The target was a plasmid stabilization protein from Asticcacaulis.

Target sequence: MMVFITRQALADLEDIADFIAQDSPVQAVRFALELKGFCLGLGDRPRGYAQIEGLGEFRRAPYGNYSVFYRLAGADLRISRILHSARLVNADILTD

Starting nanobody (the binder), numbered sequentially along the chain: EVQLVESGGGLVQAGGSLRLSCVASGIEDRSPITAWYRQPPGNERDWVATILRRNTAYADSVKGRFTVSRDNAKNTLYLQMNSLEPEDTATYYCWDFLEDIWGQGTLVTVSS

Here is the predicted structure of the unmutated complex.
């Protein structure tokens, strides 16, 4: 399945990188690339993670301390947000 | 279309300095995460330096000699290279994390 990372999700990656870079700029870039690669890899098993109850078609894939929120849109997998796993999530925060 | 164009390469003697530029076009604002890589003759691309919004990172081989900076008004990324060594001879590329695109490269040759 083709994976599209939205601009909001890319901005989330930038925020994550800046947060980690306060301690280690080298590890920040490494982690951001690994997390982006994880997102792109979701296309291999699009239904590997269950739909989130109460949040429509959105699914959540965990990666370390972060959650990747995505939905299936026709032939495409769209990464909507990448947020810290402790964050409370509703439909408004996940909209494109 | 988004394009990255490197410039500023050339021939320089060991101990010299060069400043490379990477101009982005087709983007309203340059990504906060951008990087410099280099490819020595006959070798693979090696990471050189990365700039984030608030932080920078450098490969151990260039720390203290190279400085990355950004001019947002000109949508341009810079690499200031000081105390150049023959081992710094390579084609230098800029890379944009968000668009996942590369420039065409600019050749730097450091003679002994």
């Amino acid at each position: 399945m083709m994976v599209f990372i939205t601009r909001q999700a890319l901005a989330d990656l930038e925020d994550i990188a800046d947060f980690i870079a306060q301690d280690s700029p080298v590890q920040a870039v490494r982690f951001a690339l690994e997390l982006k690669g994880f997102c792109l890899g979701l296309g291999d098993r699009p239904r590997g993670y269950a739909q989130i109850e109460g949040l429509g078609e959105f699914r959540r894939a965990p990666y370390g301390n972060y959650s990747v929120f995505y939905r299936l849109a026709g032939a495409d997998l769209r990464i909507s947000r990448i947020l810290h796993s402790a964050r409370l999530v509703n439909a408004d925060i996940l909209t494109d | 279309e988004v394009q990255l164009v490197e410039s500023g390469g050339g021939l320089v003697q060991a101990g010299g300095s060069l400043r490379l530029s990477c101009v982005a076009s087709g983007i309203e604002d340059r990504s906060p995460i951008t990087a410099w890589y280099r490819q020595p003759p006959g070798n693979e691309r090696d990471w050189v330096a990365t700039i984030l919004r608030r932080n920078t990172a450098y490969a151990d081989s260039v720390k203290g000699r190279f400085t990355v900076s950004r001019d947002n008004a000109k949508n341009t990324l810079y690499l200031q290279m000081n105390s150049l060594e023959p081992e710094d001879t390579a084609t230098y590329y800029c890379w944009d994390f968000l668009e996942d695109i590369w420039g065409q490269g600019t050749l730097v040759t450091v003679s002994s």

Nothing was measured experimentally: all structures and effects on binding are computed predictions.

The first step, P32Y in CDR1 of the binder, gave a predicted gain and was carried forward as the parent. Pro32 had only rested against target Glu14, whereas Tyr32 kept that contact and added a hydrogen bond from its backbone. Proline lacks an amide hydrogen, so replacing it may have freed the backbone to engage the carboxylate. Binder Leu52 also reached target Ala21.

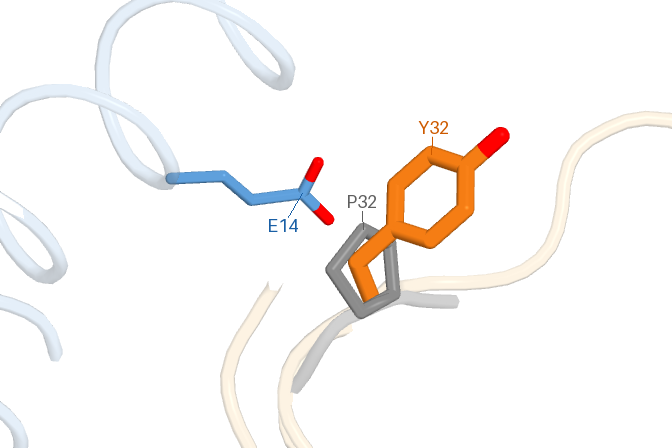
P32Y beside target Glu14, with the old side chain in gray, the new one in orange and target residues in blue. In every panel, a dashed line is a polar contact in that particular model; some don't hold up in repeat predictions, and the text doesn't count them.

F97I, in CDR3, ranked worse and was dropped. Phe97 lay against target Ala32, Leu33 and Lys36, with its backbone hydrogen-bonded to Lys36. Ile97 touched Val29 and Leu33 instead and lost the bond, suggesting that a short, branched side chain fitted this largely nonpolar patch less well.

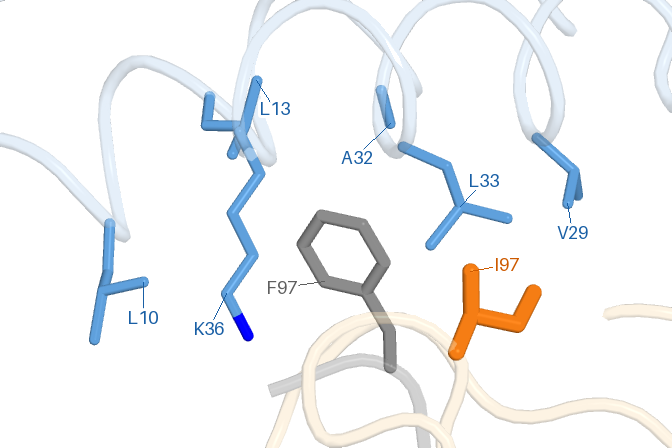
F97I with target Leu13, Val29, Ala32, Leu33 and Lys36.

Combining S31K and F97Y weakened the modelled interaction, and neither was kept. In CDR1, Lys31 gave up the hydrogen bond that Ser31 had made to target Glu14, while binder Ile33 and Leu52 also lost contacts. Tyr97 held Leu33 and Lys36, reached Leu13 and hydrogen-bonded to the backbone of Ala32. The loss could not be assigned to either substitution alone.

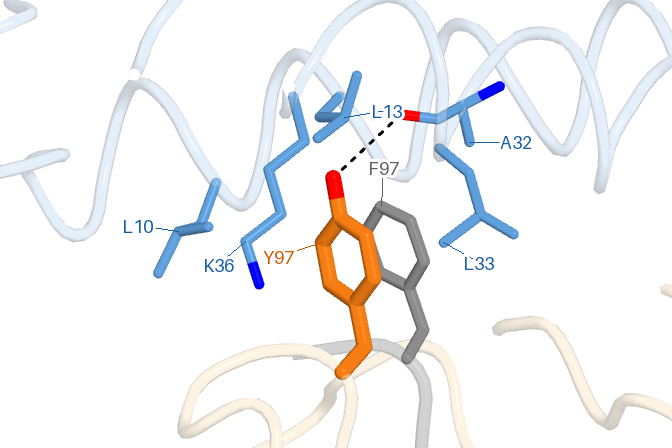
F97Y with target Leu13, Ala32, Leu33 and Lys36.

A57I, in CDR2, left the ranking essentially unchanged and was not adopted. Both side chains sat against target Pro25. The added bulk found no new partner, and binder Trp47 and Leu52 lost their contacts with Val26 and Ala21.

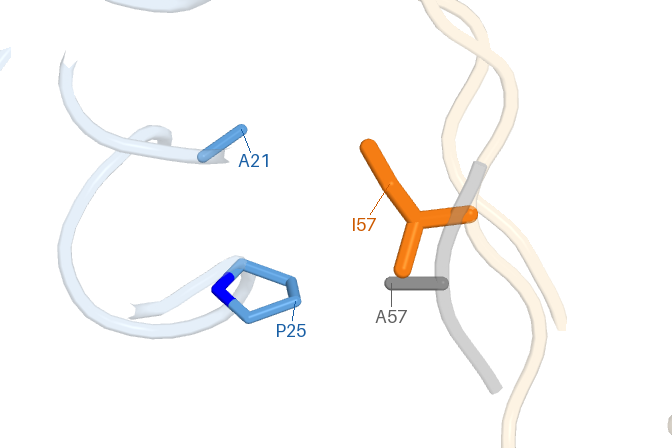
A57I near target Ala21 and Pro25.

F97L was disfavored by the calculation, so the parent stood. Leu97 touched the same target residues as Phe97 (Ala32, Leu33 and Lys36) and kept the backbone hydrogen bond. The contacts therefore did not explain the loss, although a flat ring may cover this surface more fully.

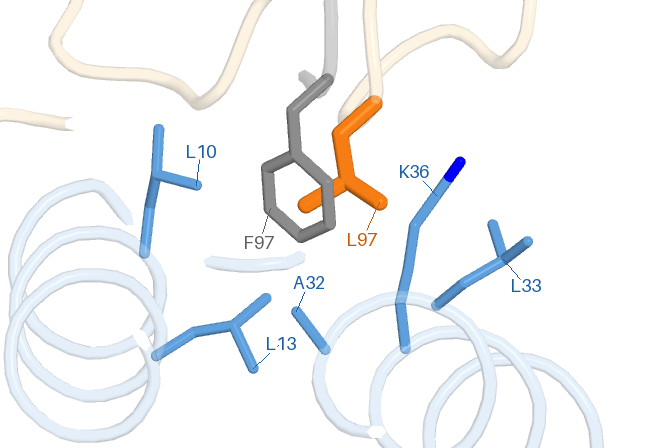
F97L with target Ala32, Leu33 and Lys36.

The pair R54K and D100Y gave a predicted loss and was discarded. In CDR2, Lys54 retained the backbone hydrogen bond to target Asp18 but not the salt bridge from Arg54 to Asp15. Position 100 in CDR3 only grazed Lys36 with either residue. Binder Leu98 also lost its backbone bond to Lys36, and Trp47 and Leu52 lost contacts, so no single cause stood out.

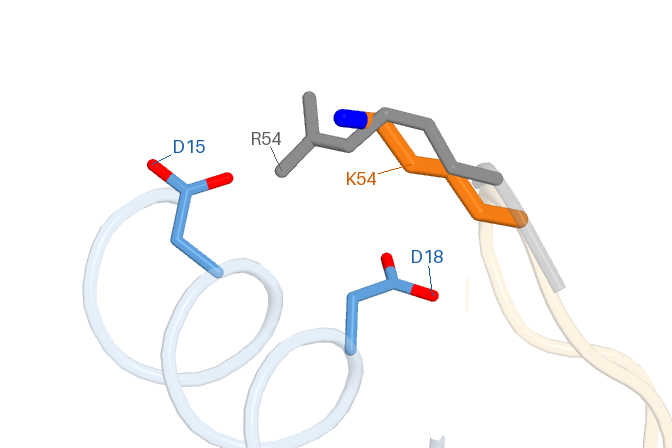
R54K beside target Asp15 and Asp18.

With L98R in CDR3, the design was predicted to bind more tightly and became the parent. Arg98 preserved the contact with target Leu10 and the backbone bond to Lys36, and added packing and a salt bridge with Glu14. Arginine probably suited the site because its aliphatic stem could lie on the leucine while its charged tip reached the acid. Binder Phe97 also came into contact with Glu14.

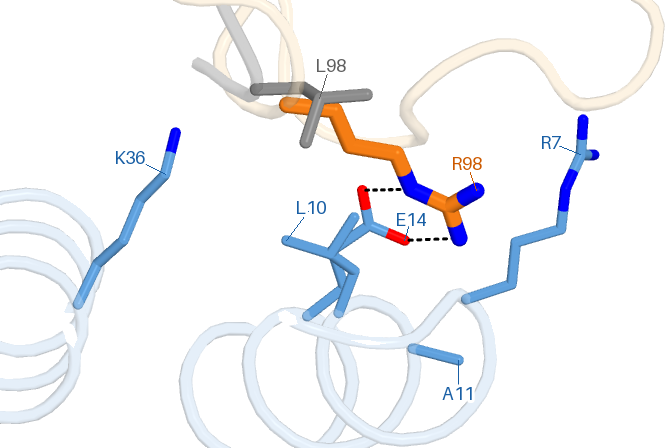
L98R with target Arg7, Leu10, Glu14 and Lys36.

R54S was neutral in the calculation and was not retained. Arg54 had lain against target Asp18 and bonded to it through the backbone, whereas Ser54 hardly reached it. The neighboring binder residue Arg53 moved against Asp18, which may have compensated.

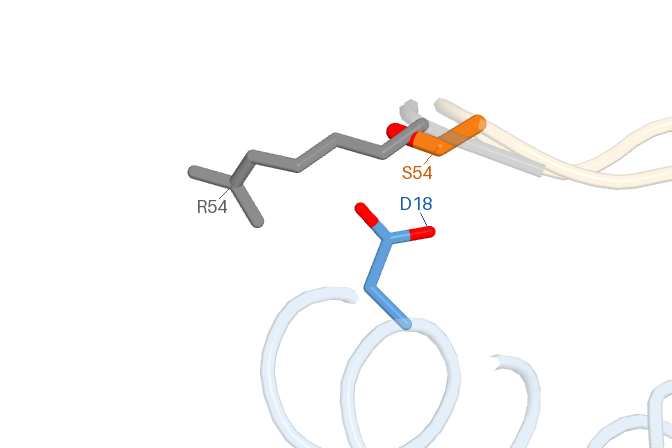
R54S beside target Asp18.

N55R, in CDR2, ranked about level with the parent, which was kept. Asn55 had hydrogen-bonded to the side chain and backbone of target Asp18 and touched Ala21. Arg55 exchanged those bonds for contact with Gln22 while staying on Ala21, apparently an even trade.

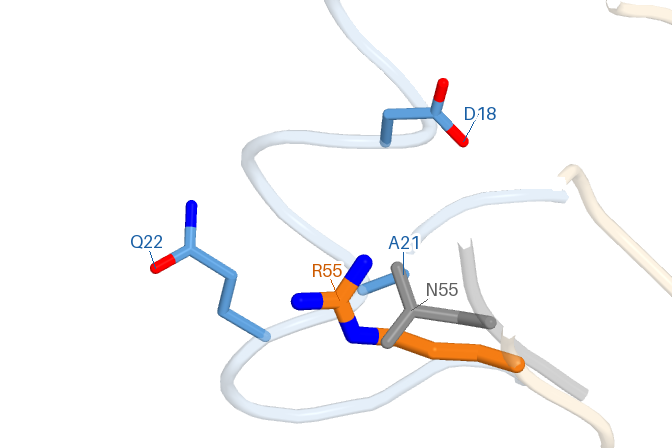
N55R with target Asp18, Ala21 and Gln22.

Y32F made no appreciable predicted difference, and Tyr32 stayed. Phe32 reproduced both the packing on target Glu14 and the backbone hydrogen bond, implying that the tyrosine hydroxyl contributed little.

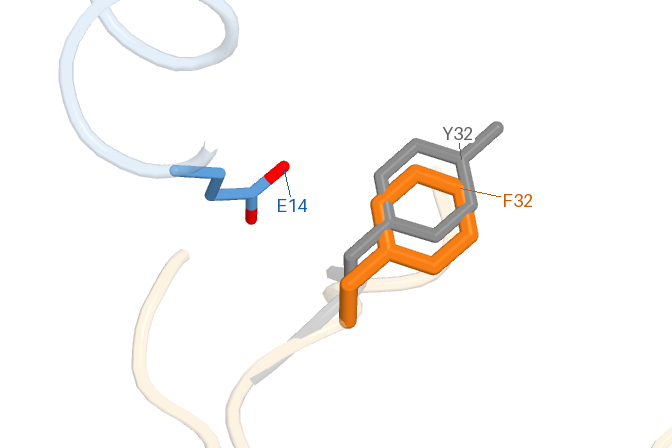
Y32F beside target Glu14.

F97I, now tested in the parent carrying Arg98, produced a large predicted loss and was rejected. Ile97 kept target Ala32 and Lys36 but let go of Leu13, Glu14 and Leu33. The salt bridge from binder Arg98 to Glu14 also disappeared, suggesting that the ring helped position its neighbor.

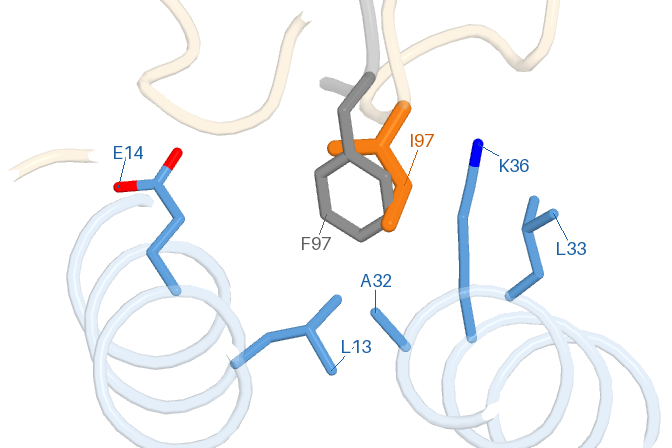
F97I with target Leu13, Glu14, Ala32, Leu33 and Lys36.

D29F together with N55F made the modelled interaction much stronger, and both entered the parent. Phe55 replaced the hydrogen bonds of Asn55 with packing across target Asp18, Ala21 and Gln22, and binder framework residue Trp47 gained contact with Val29. In CDR1, Phe29 had no stable partner, whereas Asp29 had formed a salt bridge with target Arg7. Binder Ser31 and Tyr32 lost their hydrogen bonds to Glu14, and Leu52 left Ala17. A ring lying along the target helix was a plausible source of the gain, but neither substitution was tested alone.

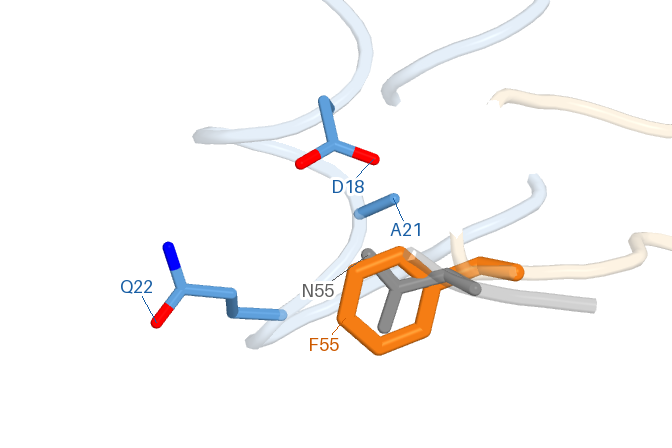
N55F with target Asp18, Ala21 and Gln22.

F97K ranked far worse and was set aside. Phe97 had covered target Leu13, Ala32, Leu33 and Lys36, but the variant could not be placed reliably on the target. A positive charge among nonpolar residues and next to Lys36 would be expected to be costly.

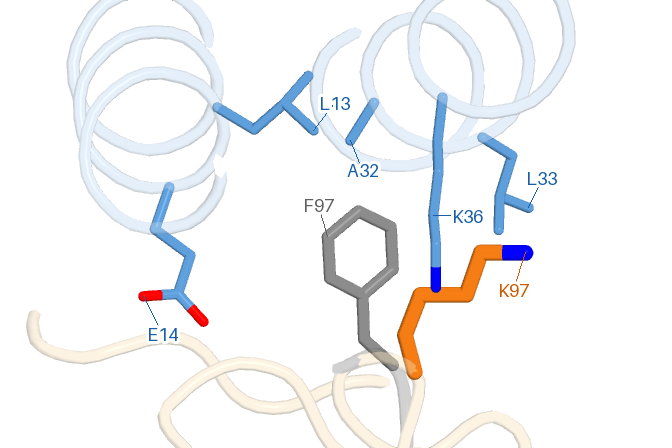
F97K laid onto the parent's pose, with target Leu13, Ala32, Leu33 and Lys36.

The R98K variant was predicted to bind more weakly, and Arg98 remained. Lys98 still touched target Leu10 but lost the salt bridge to Glu14 and sat near the similarly charged Arg7, although binder Tyr32 regained its backbone bond to Glu14. Positive charge alone seemed insufficient, perhaps because lysine lacks the reach and broad hydrogen-bonding tip of arginine.

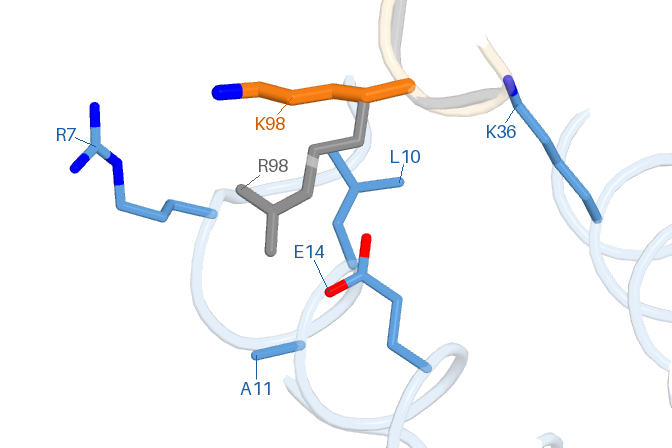
R98K with target Arg7, Leu10 and Glu14.

I33V with F55M was strongly disfavored by the calculation and went no further. In CDR1, Val33 stayed against target Glu14 and added a backbone hydrogen bond. Met55 kept only Ala21, releasing Asp18 and Gln22. Binder Trp47 and Ala57 lost Val29 and Val26, while Leu52, Arg53 and Phe97 gained contacts. The result was consistent with a need for a broad ring at position 55, though an effect of Val33 could not be excluded.

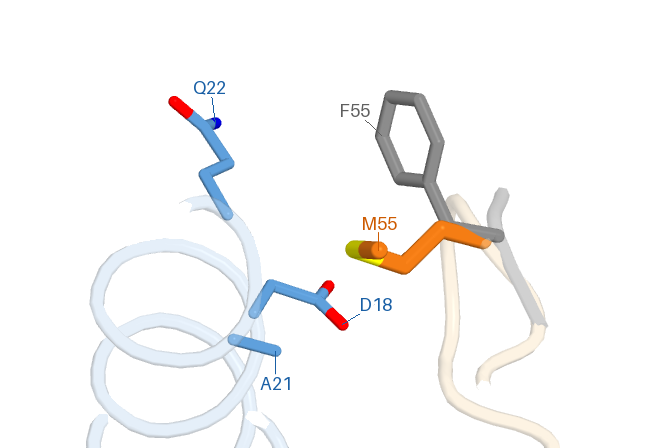
F55M with target Asp18, Ala21 and Gln22, the parent laid onto the variant's pose.

R53N plus R98E led to a large predicted loss, leaving the parent in place. In CDR2, Asn53 lost the salt bridge from Arg53 to target Asp15. Glu98 kept Leu10 and paired with Arg7, but brought a negative charge close to Glu14. Binder Ile33 and Arg54 also lost their contacts, despite new packing by Leu52 and Phe55. Both substitutions removed positive charge facing an acidic surface, a likely reason for the loss, though their shares were not separated.

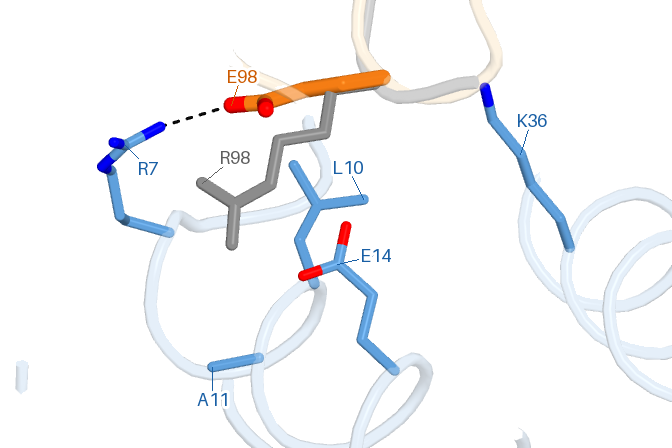
R98E with target Arg7, Leu10 and Glu14.

With T56Y and F97S, the modelled interaction became much weaker, and the pair was dropped. No dependable binding pose emerged. Thr56 in CDR2 had only brushed target Pro25, whereas Phe97 had spanned the nonpolar patch, which a small polar serine could hardly cover. The other substitutions at position 97 pointed to Ser97 as the likelier cause, but it was not isolated.

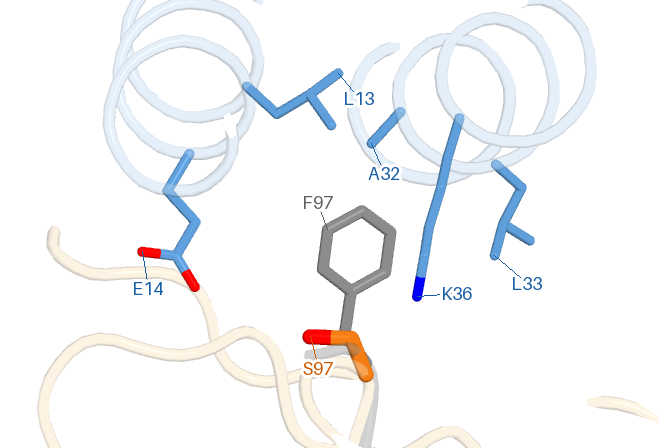
F97S laid onto the parent's pose, with target Leu13, Ala32, Leu33 and Lys36.

Y58F, in CDR2, had essentially no predicted effect and was not taken up. Either ring made only marginal contact with target Val26, so removing the hydroxyl changed little at the interface.

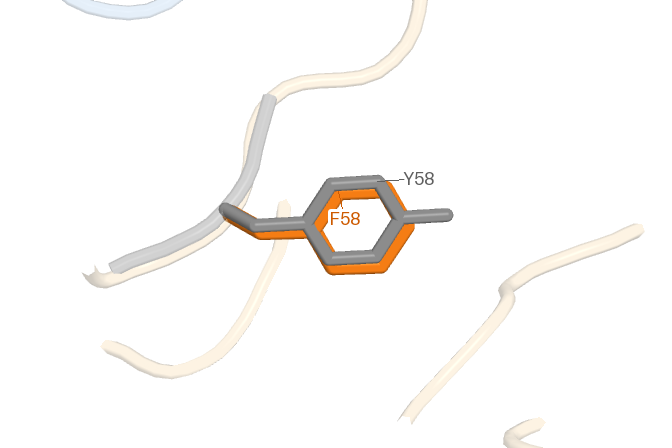
Y58F, with no target residue close enough to be drawn.

The best design carried D29F, P32Y, N55F and L98R. It ranked far better than the start, and its interface was predicted with confidence.

Final sequence: EVQLVESGGGLVQAGGSLRLSCVASGIEFRSYITAWYRQPPGNERDWVATILRRFTAYADSVKGRFTVSRDNAKNTLYLQMNSLEPEDTATYYCWDFREDIWGQGTLVTVSS

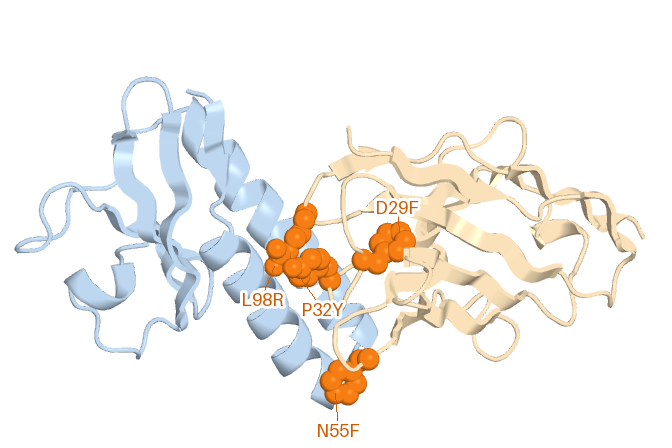
The final complex, with the target in pale blue, the binder in pale orange and the side chains that differ from the start as orange spheres.

Overall, the predictions favored a binder that covered the nonpolar face of the target helices and offered arginines to the adjoining acids. Binder position 97 needed phenylalanine over target Leu13, Ala32, Leu33 and Lys36, with Trp95 alongside on Leu33. Position 98 did best with arginine spanning Leu10 and Glu14, and Arg53 paired with Asp15. Phe55 across Asp18, Ala21 and Gln22 belonged to the largest gain, although it arrived together with Phe29. Position 32 accepted either tyrosine or phenylalanine beside Glu14, while Trp47, Thr50 and Ala57 covered target Pro25, Val26 and Val29. Binder positions 54, 57 and 58 tolerated serine, isoleucine and phenylalanine, respectively, without benefit. The calculations argued against aliphatic or charged residues at position 97, lysine at position 98 and, with less certainty, methionine at position 55 or changes that stripped positive charge from the surface facing Glu14, Asp15 and Asp18.